# Nanobody mutations against a Flavobacterium lipocalin-like protein

The target is a lipocalin-like domain-containing protein from Flavobacterium.

Target sequence: MKKMKFVLLAAAGCLVLACDDERTTGNHDITGTYNLTAFNAPRAVDYDEDGVSSINLMEESRCFDDSRITINRDGTYILEENFISIQGTISFCDARVTKGTWTRSENSLTTTSDLDNDIVVNHYVFKTGNGMSGNTMTMITPNTSFPVRDGSGNPQSSSGTVGVTYTENPDNSY

Starting nanobody, numbered sequentially like the target: DVQLQESGGGLVQAGGSLRLSCAASGSLSDADSVGWWRQAPGKEREFVARIYRYGIIFLADSVKGRFTISIDSAENTLALQMNRLKPEDTAVYYCFARYDTGYWGQGTQVTVSS

Structure prediction before any mutation:
Amino acid sequence: MKKMKFVLLAAAGCLVLACDDERTTGNHDITGTYNLTAFNAPRAVDYDEDGVSSINLMEESRCFDDSRITINRDGTYILEENFISIQGTISFCDARVTKGTWTRSENSLTTTSDLDNDIVVNHYVFKTGNGMSGNTMTMITPNTSFPVRDGSGNPQSSSGTVGVTYTENPDNSY
Amino acid sequence: DVQLQESGGGLVQAGGSLRLSCAASGSLSDADSVGWWRQAPGKEREFVARIYRYGIIFLADSVKGRFTISIDSAENTLALQMNRLKPEDTAVYYCFARYDTGYWGQGTQVTVSS
Repeated sequence: MKKMKFVLLAAAGCLVLACDDERTTGNHDITGTYNLTAFNAPRAVDYDEDGVSSINLMEESRCFDDSRITINRDGTYILEENFISIQGTISFCDARVTKGTWTRSENSLTTTSDLDNDIVVNHYVFKTGNGMSGNTMTMITPNTSFPVRDGSGNPQSSSGTVGVTYTENPDNSY
Repeated sequence: DVQLQESGGGLVQAGGSLRLSCAASGSLSDADSVGWWRQAPGKEREFVARIYRYGIIFLADSVKGRFTISIDSAENTLALQMNRLKPEDTAVYYCFARYDTGYWGQGTQVTVSS
């Protein structure tokens, strides 16, 4: 005695629409401009000397303003970093640009720099936002320099685990 | 020890142009990067423009389309062409060159009147 189990309805289901290559272009889901929203030091710092310490150094300096990463549909990225540099006794707002290619796997984004024959690979954890917040990309890097001040208020570099978060620009068309 | 000397600063009306020059005692083509920073009273010294030795130019958003950075290899000078100047561009402008370490110039005052 043979039982035939045919569930044809599930095979014809909406899954074909979910398998649309245009919809499954993970590139489309993450393309756009992401603005820096957190530069988290491993401990709270009062860098602007206003008496309030913060783990997020963007609350301690305007040097980080307008830092962003742009993820392009052609598989390229541009990273524009604005940050604090310290040289001797001088603290200043510094900036650099990094360009290269990106790939995606599930909830991670991997960037590969192609400048100056040195290849630098960075990994971001991608998190989907909700209706009230944009998507984010977070990179946590050990042994990374961050600015502090000594007991006399002089700028110094310290080292530790730094977390950076880029949040999707709300003007993204998707 | 590399010495940098800026020139070309001064007073200019809004909408005007100014060209800064930076002479270096060491070859600018040997630097890892060279560029311009500026500092207004009560503000942090901020990035304006940079040339990497591999030829990539990076400009701050506030000056894109108005400022141009270049190197004159024959004279060994770094230049900043500043067009459509705004009062917000008023600052002391510093030349910077990075070799094994960084070297600053003494600065030149740019004042933009409305």

Every structure and outcome here reflects a computer prediction, not a laboratory measurement.

## G102E

Q: The backbone of the binder's Gly102, in CDR3, hydrogen-bonds to target Gln87. If only predicted improvements are worth making, does G102E qualify?

A: It doesn't; predicted binding falls sharply. The mutant has no reliable placement on the target. Glycine is tiny and flexible, so this spot may be poorly suited to a larger side chain.

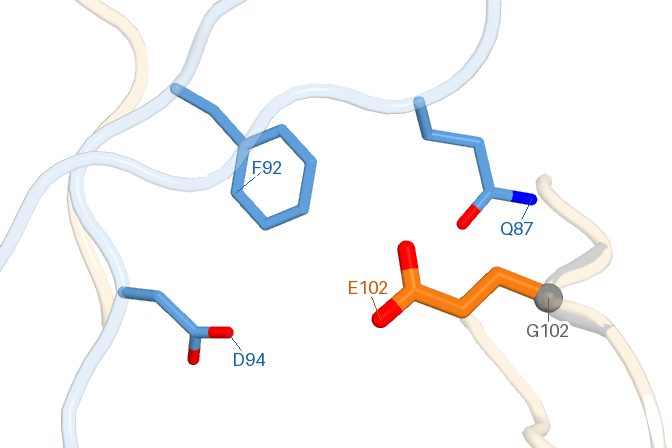
G102E overlaid on the lead's pose, with the old side chain gray, the new one orange, and target Gln87, Phe92 and Asp94 blue. In every panel, a dashed line is a polar contact in that particular model; the text follows the consensus of the predictions, so the two can differ.

## Y52H

Q: The binder's Tyr52, in CDR2, only grazes target Ala95, Arg96 and Val97. Does Y52H improve predicted binding?

A: No, it is far worse, and the complex becomes uncertain. Such light contacts hardly explain the loss, though histidine's smaller, more polar ring may fit less well.

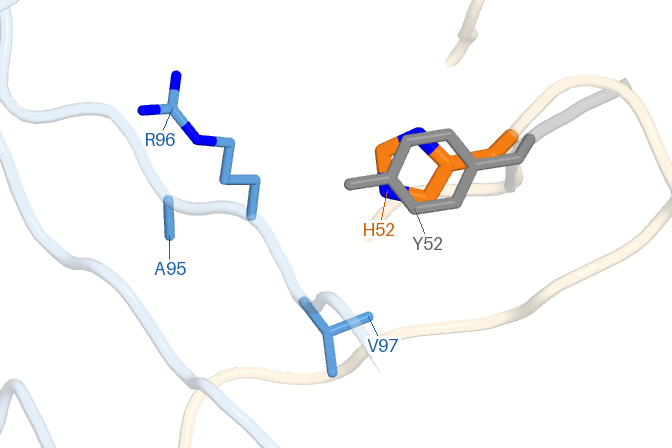
Y52H overlaid on the lead's pose, beside target Ala95, Arg96 and Val97.

## Y52R

Q: Y52R replaces the same lightly touching tyrosine with arginine. Which way does predicted affinity move?

A: Steeply downward, again without a dependable binding mode. A flexible, positive chain may be a poor substitute for a ring, especially near target Arg96.

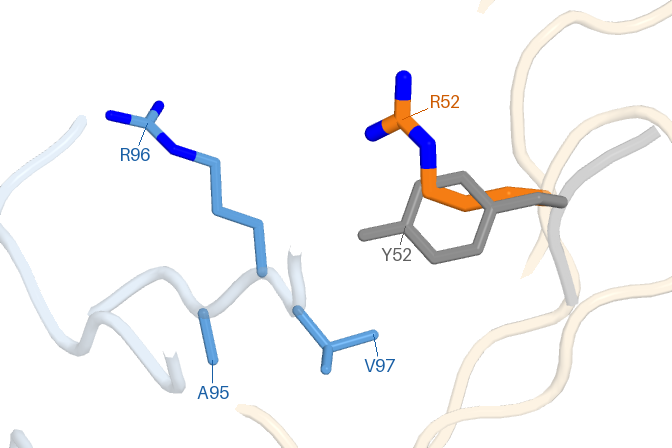
Y52R overlaid on the lead's pose, beside target Ala95, Arg96 and Val97.

## R98L

Q: The binder's Arg98, in CDR3, just brushes target Gln87. Is R98L predicted to be a better binder than the current lead?

A: Yes, and it becomes the current lead. Leu98 makes no lasting target contact, but in the binder's framework Phe47 now rests against target Asp94 and Trp104 hydrogen-bonds to Gln87. Removing a long, charged side chain may let the surrounding surface settle closer.

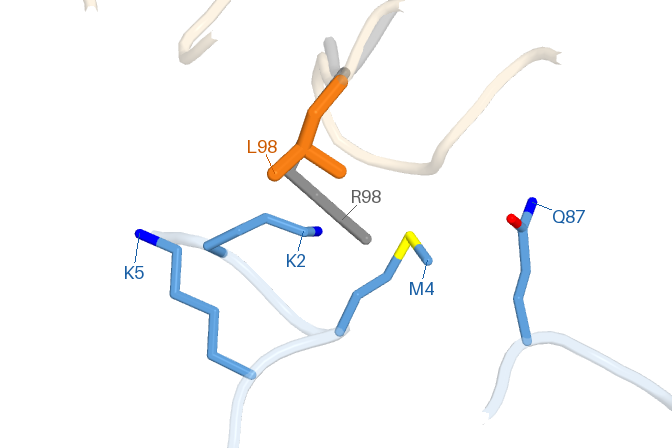
R98L with target Lys2, Met4, Lys5 and Gln87.

## G102H

Q: G102H replaces the binder glycine whose backbone bonds to target Gln87. Would that be a step backward?

A: Yes, predicted binding worsens. His102 keeps the bond and leans on target Gln87 and Phe92, while binder Trp37 gains contact with Asp94. Extra contacts do not explain a loss; as with glutamate, the cost may lie in giving up glycine's small size or backbone freedom.

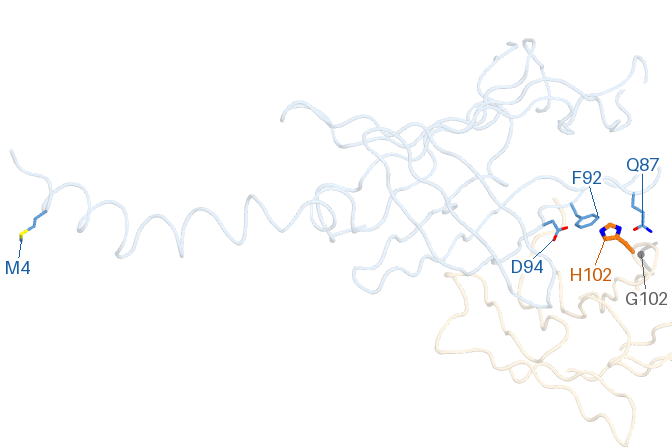
G102H with target Met4, Gln87, Phe92 and Asp94.

## Y52R on the R98L background

Q: In the current lead, binder Tyr52 lies against target Arg96 and Val97 and hydrogen-bonds to the Val97 backbone. Is Y52R predicted to bind more strongly here?

A: No, much more weakly, with no trustworthy docking. Arginine can donate hydrogen bonds, but probably cannot reproduce tyrosine's geometry.

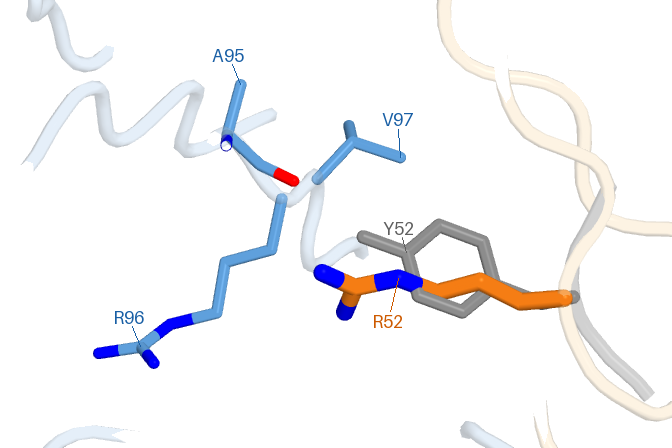
Y52R overlaid on the R98L design's pose, beside target Ala95, Arg96 and Val97.

## D32S

Q: The binder's Asp32, in CDR1, has no persistent contact with the target. Does D32S qualify as an improvement?

A: It doesn't; predicted binding is essentially flat, so Asp32 stays. Serine makes no stable contact either, suggesting that this charge matters little.

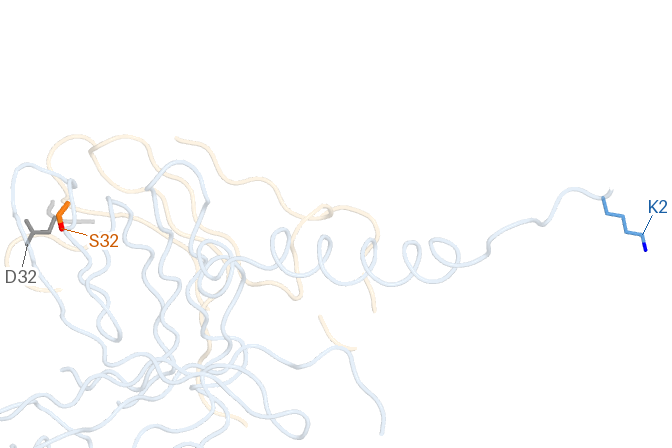
D32S with target Lys2.

## R50Q

Q: The binder's Arg50, in CDR2, forms a salt bridge with target Asp94 and a hydrogen bond to the Ala95 backbone. Does R50Q help?

A: No, predicted binding is far worse, and the binder's position is unclear. Glutamine is shorter and neutral, so it cannot supply a salt bridge that likely anchors CDR2.

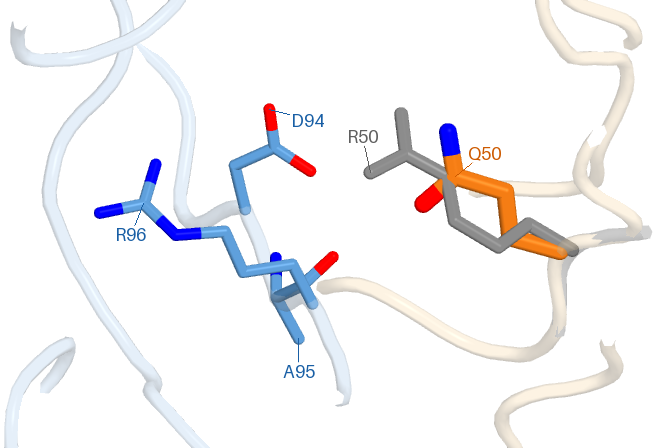
R50Q overlaid on the lead's pose, beside target Asp94, Ala95 and Arg96.

## F96L

Q: The binder's Phe96, at the base of CDR3, makes only glancing contact with target Gln87. In which direction does F96L shift predicted affinity?

A: Upward, making R98L/F96L the current lead. Leu96 has no regular target contact, so the gain has no direct explanation. A smaller hydrophobic side chain may ease crowding near the interface.

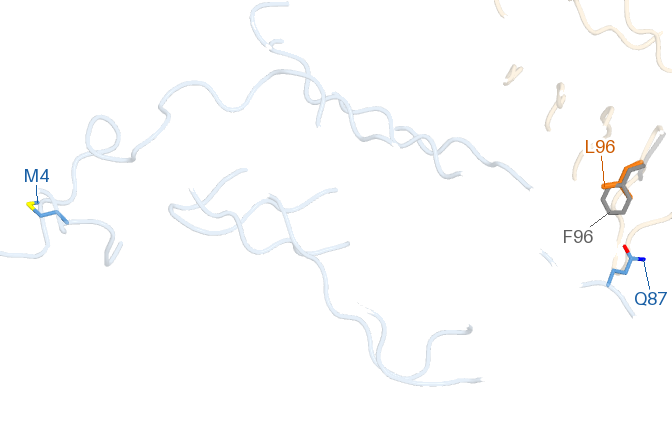
F96L with target Met4 and Gln87.

## Y52G

Q: Binder Tyr52 now sits against target Val97 and bonds to its backbone. Is Y52G expected to outperform the current lead?

A: No, it is a far poorer binder in the prediction, which offers no convincing complex. Glycine supplies neither ring nor hydroxyl, suggesting that tyrosine's importance goes beyond avoiding an unsuitable side chain.

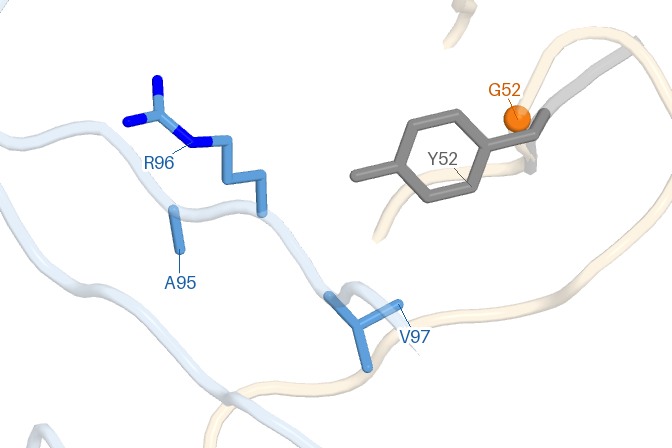
Y52G overlaid on the lead's pose, beside target Ala95, Arg96 and Val97.

## T101D

Q: The binder's Thr101, in CDR3, scarcely reaches target Gln87. Would T101D be a step backward?

A: No, it is a predicted step forward, and R98L/F96L/T101D becomes the current lead. Asp101 forms no consistent target contact, leaving the cause unclear. Aspartate often suits turns and might favor a useful loop shape.

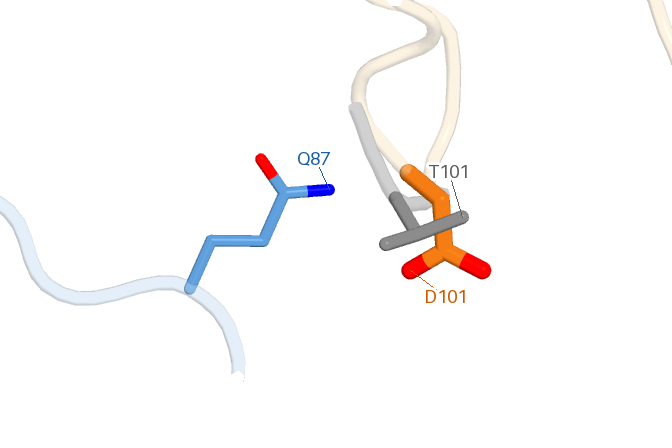
T101D with target Gln87.

## R53S

Q: The binder's Arg53, in CDR2, forms a salt bridge with target Asp116. Is R53S predicted to bind more strongly?

A: No, about equally, so Arg53 stays. Ser53 loses the bridge and makes no replacement contact. This pairing with a target loop seems dispensable, perhaps because water competes well for both charges.

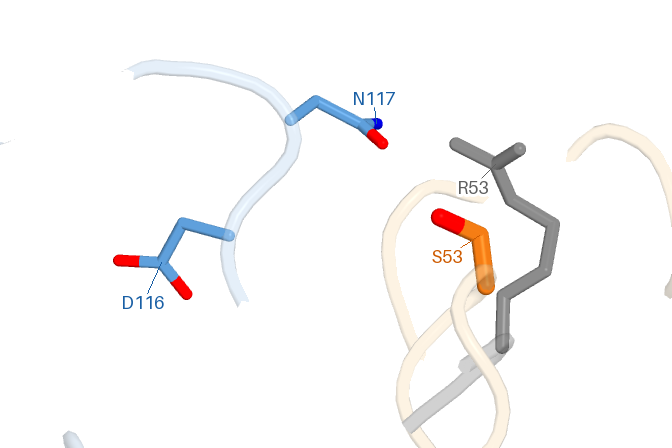
R53S with target Asp116 and Asn117.

## F58V

Q: The binder's Phe58, in CDR2, covers target Glu80, Ala95, Arg96 and Val97. Does F58V earn a place in the design?

A: It doesn't; predicted binding drops. Val58 reaches only Val97, and the binder's hydrogen bonds from Tyr52 to Val97 and from Trp104 to Gln87 disappear. Binder Glu44 gains bonds to target Ser61 and the Arg62 backbone, and binder Arg45 meets Ile90, but these apparently cannot replace the broad aromatic contact.

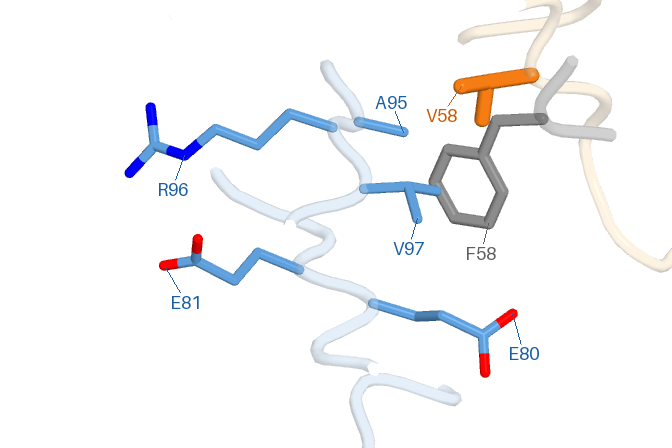
F58V with target Glu80, Glu81, Ala95, Arg96 and Val97.

## R50Y

Q: Binder Arg50 still pairs with target Asp94 and bonds to the Ala95 backbone. Does R50Y make predicted binding better?

A: No, far worse, with no credible arrangement of the two proteins. Tyrosine and glutamine can both hydrogen-bond, so their shared failure points to a need for arginine's charge and shape.

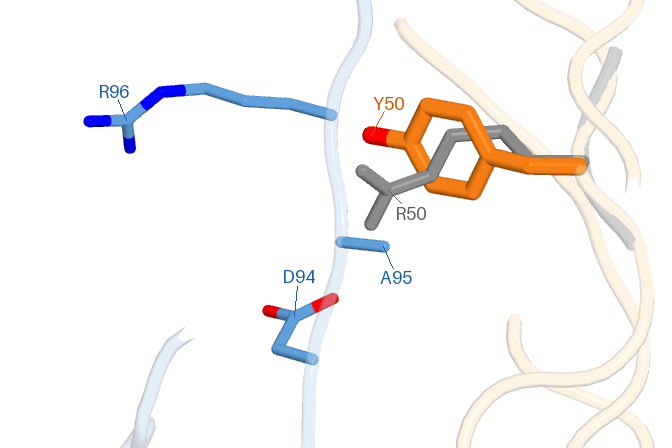
R50Y overlaid on the lead's pose, beside target Asp94, Ala95 and Arg96.

## Y52F

Q: Y52F removes only the hydroxyl from binder Tyr52, which touches target Val97 and bonds to its backbone. Where does predicted affinity go?

A: Sharply down. The binder shifts, and Phe52 has no sustained target contact. New contacts from binder Glu44 to target Ser61 and from binder Glu46 to Cys93 do not compensate. Since the ring is preserved, the hydroxyl's hydrogen bond is probably central to holding this pose.

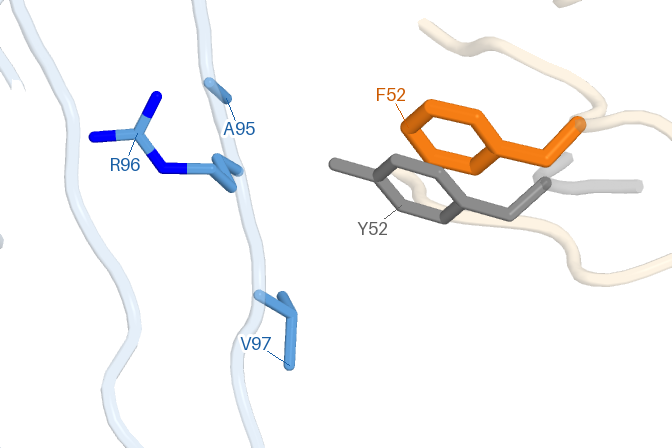
Y52F with target Ala95, Arg96 and Val97.

## Y52R on the R98L/F96L/T101D background

Q: With these mutations in place, binder Tyr52 retains its contact and hydrogen bond with target Val97. Is Y52R now predicted to beat the current lead?

A: No, it is far poorer. In a shifted pose, Arg52 forms a salt bridge with target Asp116, but the bridges from binder Asp61 to target Arg68 and binder Lys64 to target Glu80 are lost. The new pairing seems a poor trade for tyrosine's hold on Val97.

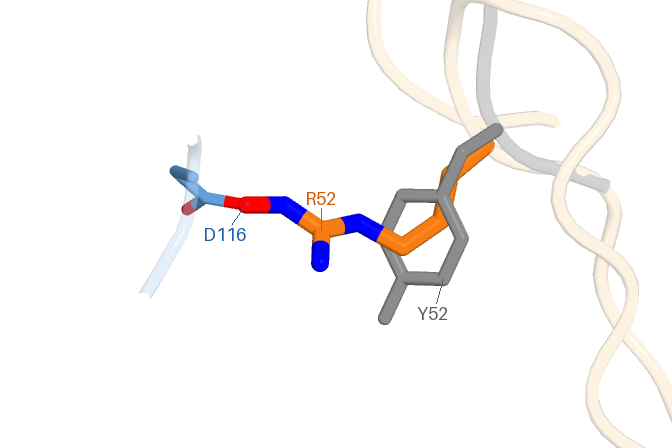
Y52R with target Asp116, the previous binder overlaid on the new pose.

## The best design

The best design carries R98L/F96L/T101D. It is predicted to bind far better than the starting nanobody, with a confidently modelled interface.

Final sequence: DVQLQESGGGLVQAGGSLRLSCAASGSLSDADSVGWWRQAPGKEREFVARIYRYGIIFLADSVKGRFTISIDSAENTLALQMNRLKPEDTAVYYCLALYDDGYWGQGTQVTVSS

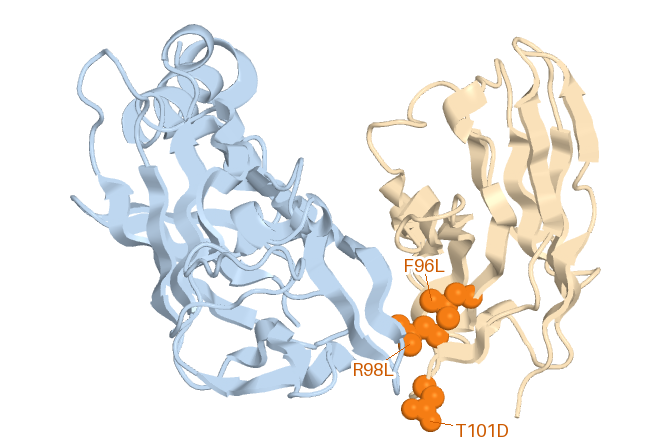
The whole final complex, with the target pale blue, the binder pale orange and the mutated side chains as orange spheres.

## What this target wants

The predictions favor a binder that grips the target strand from Phe92 to Val97. Binder Arg45 and Phe47 pair backbone to backbone with Cys93, while Trp37 and Trp104 lie against Phe92. Nearby, binder Asp61 and Lys64 bridge to target Arg68 and Glu80. None of these framework residues was mutated, so their importance is inferred from the structures.

The clearest predicted needs on the binder are arginine at 50 for target Asp94, tyrosine with its hydroxyl at 52 for the Val97 backbone, and a broad side chain like phenylalanine at 58. Glycine is favored at 102, next to target Gln87, whereas 32 and 53 tolerate serine.

The predicted gains come from CDR3 positions that hardly touch the target: leucine at 96 and 98 and aspartate at 101, probably acting indirectly. The models argue against replacing Arg50 or Tyr52, shrinking Phe58, enlarging Gly102, or assuming that an added contact means a better binder.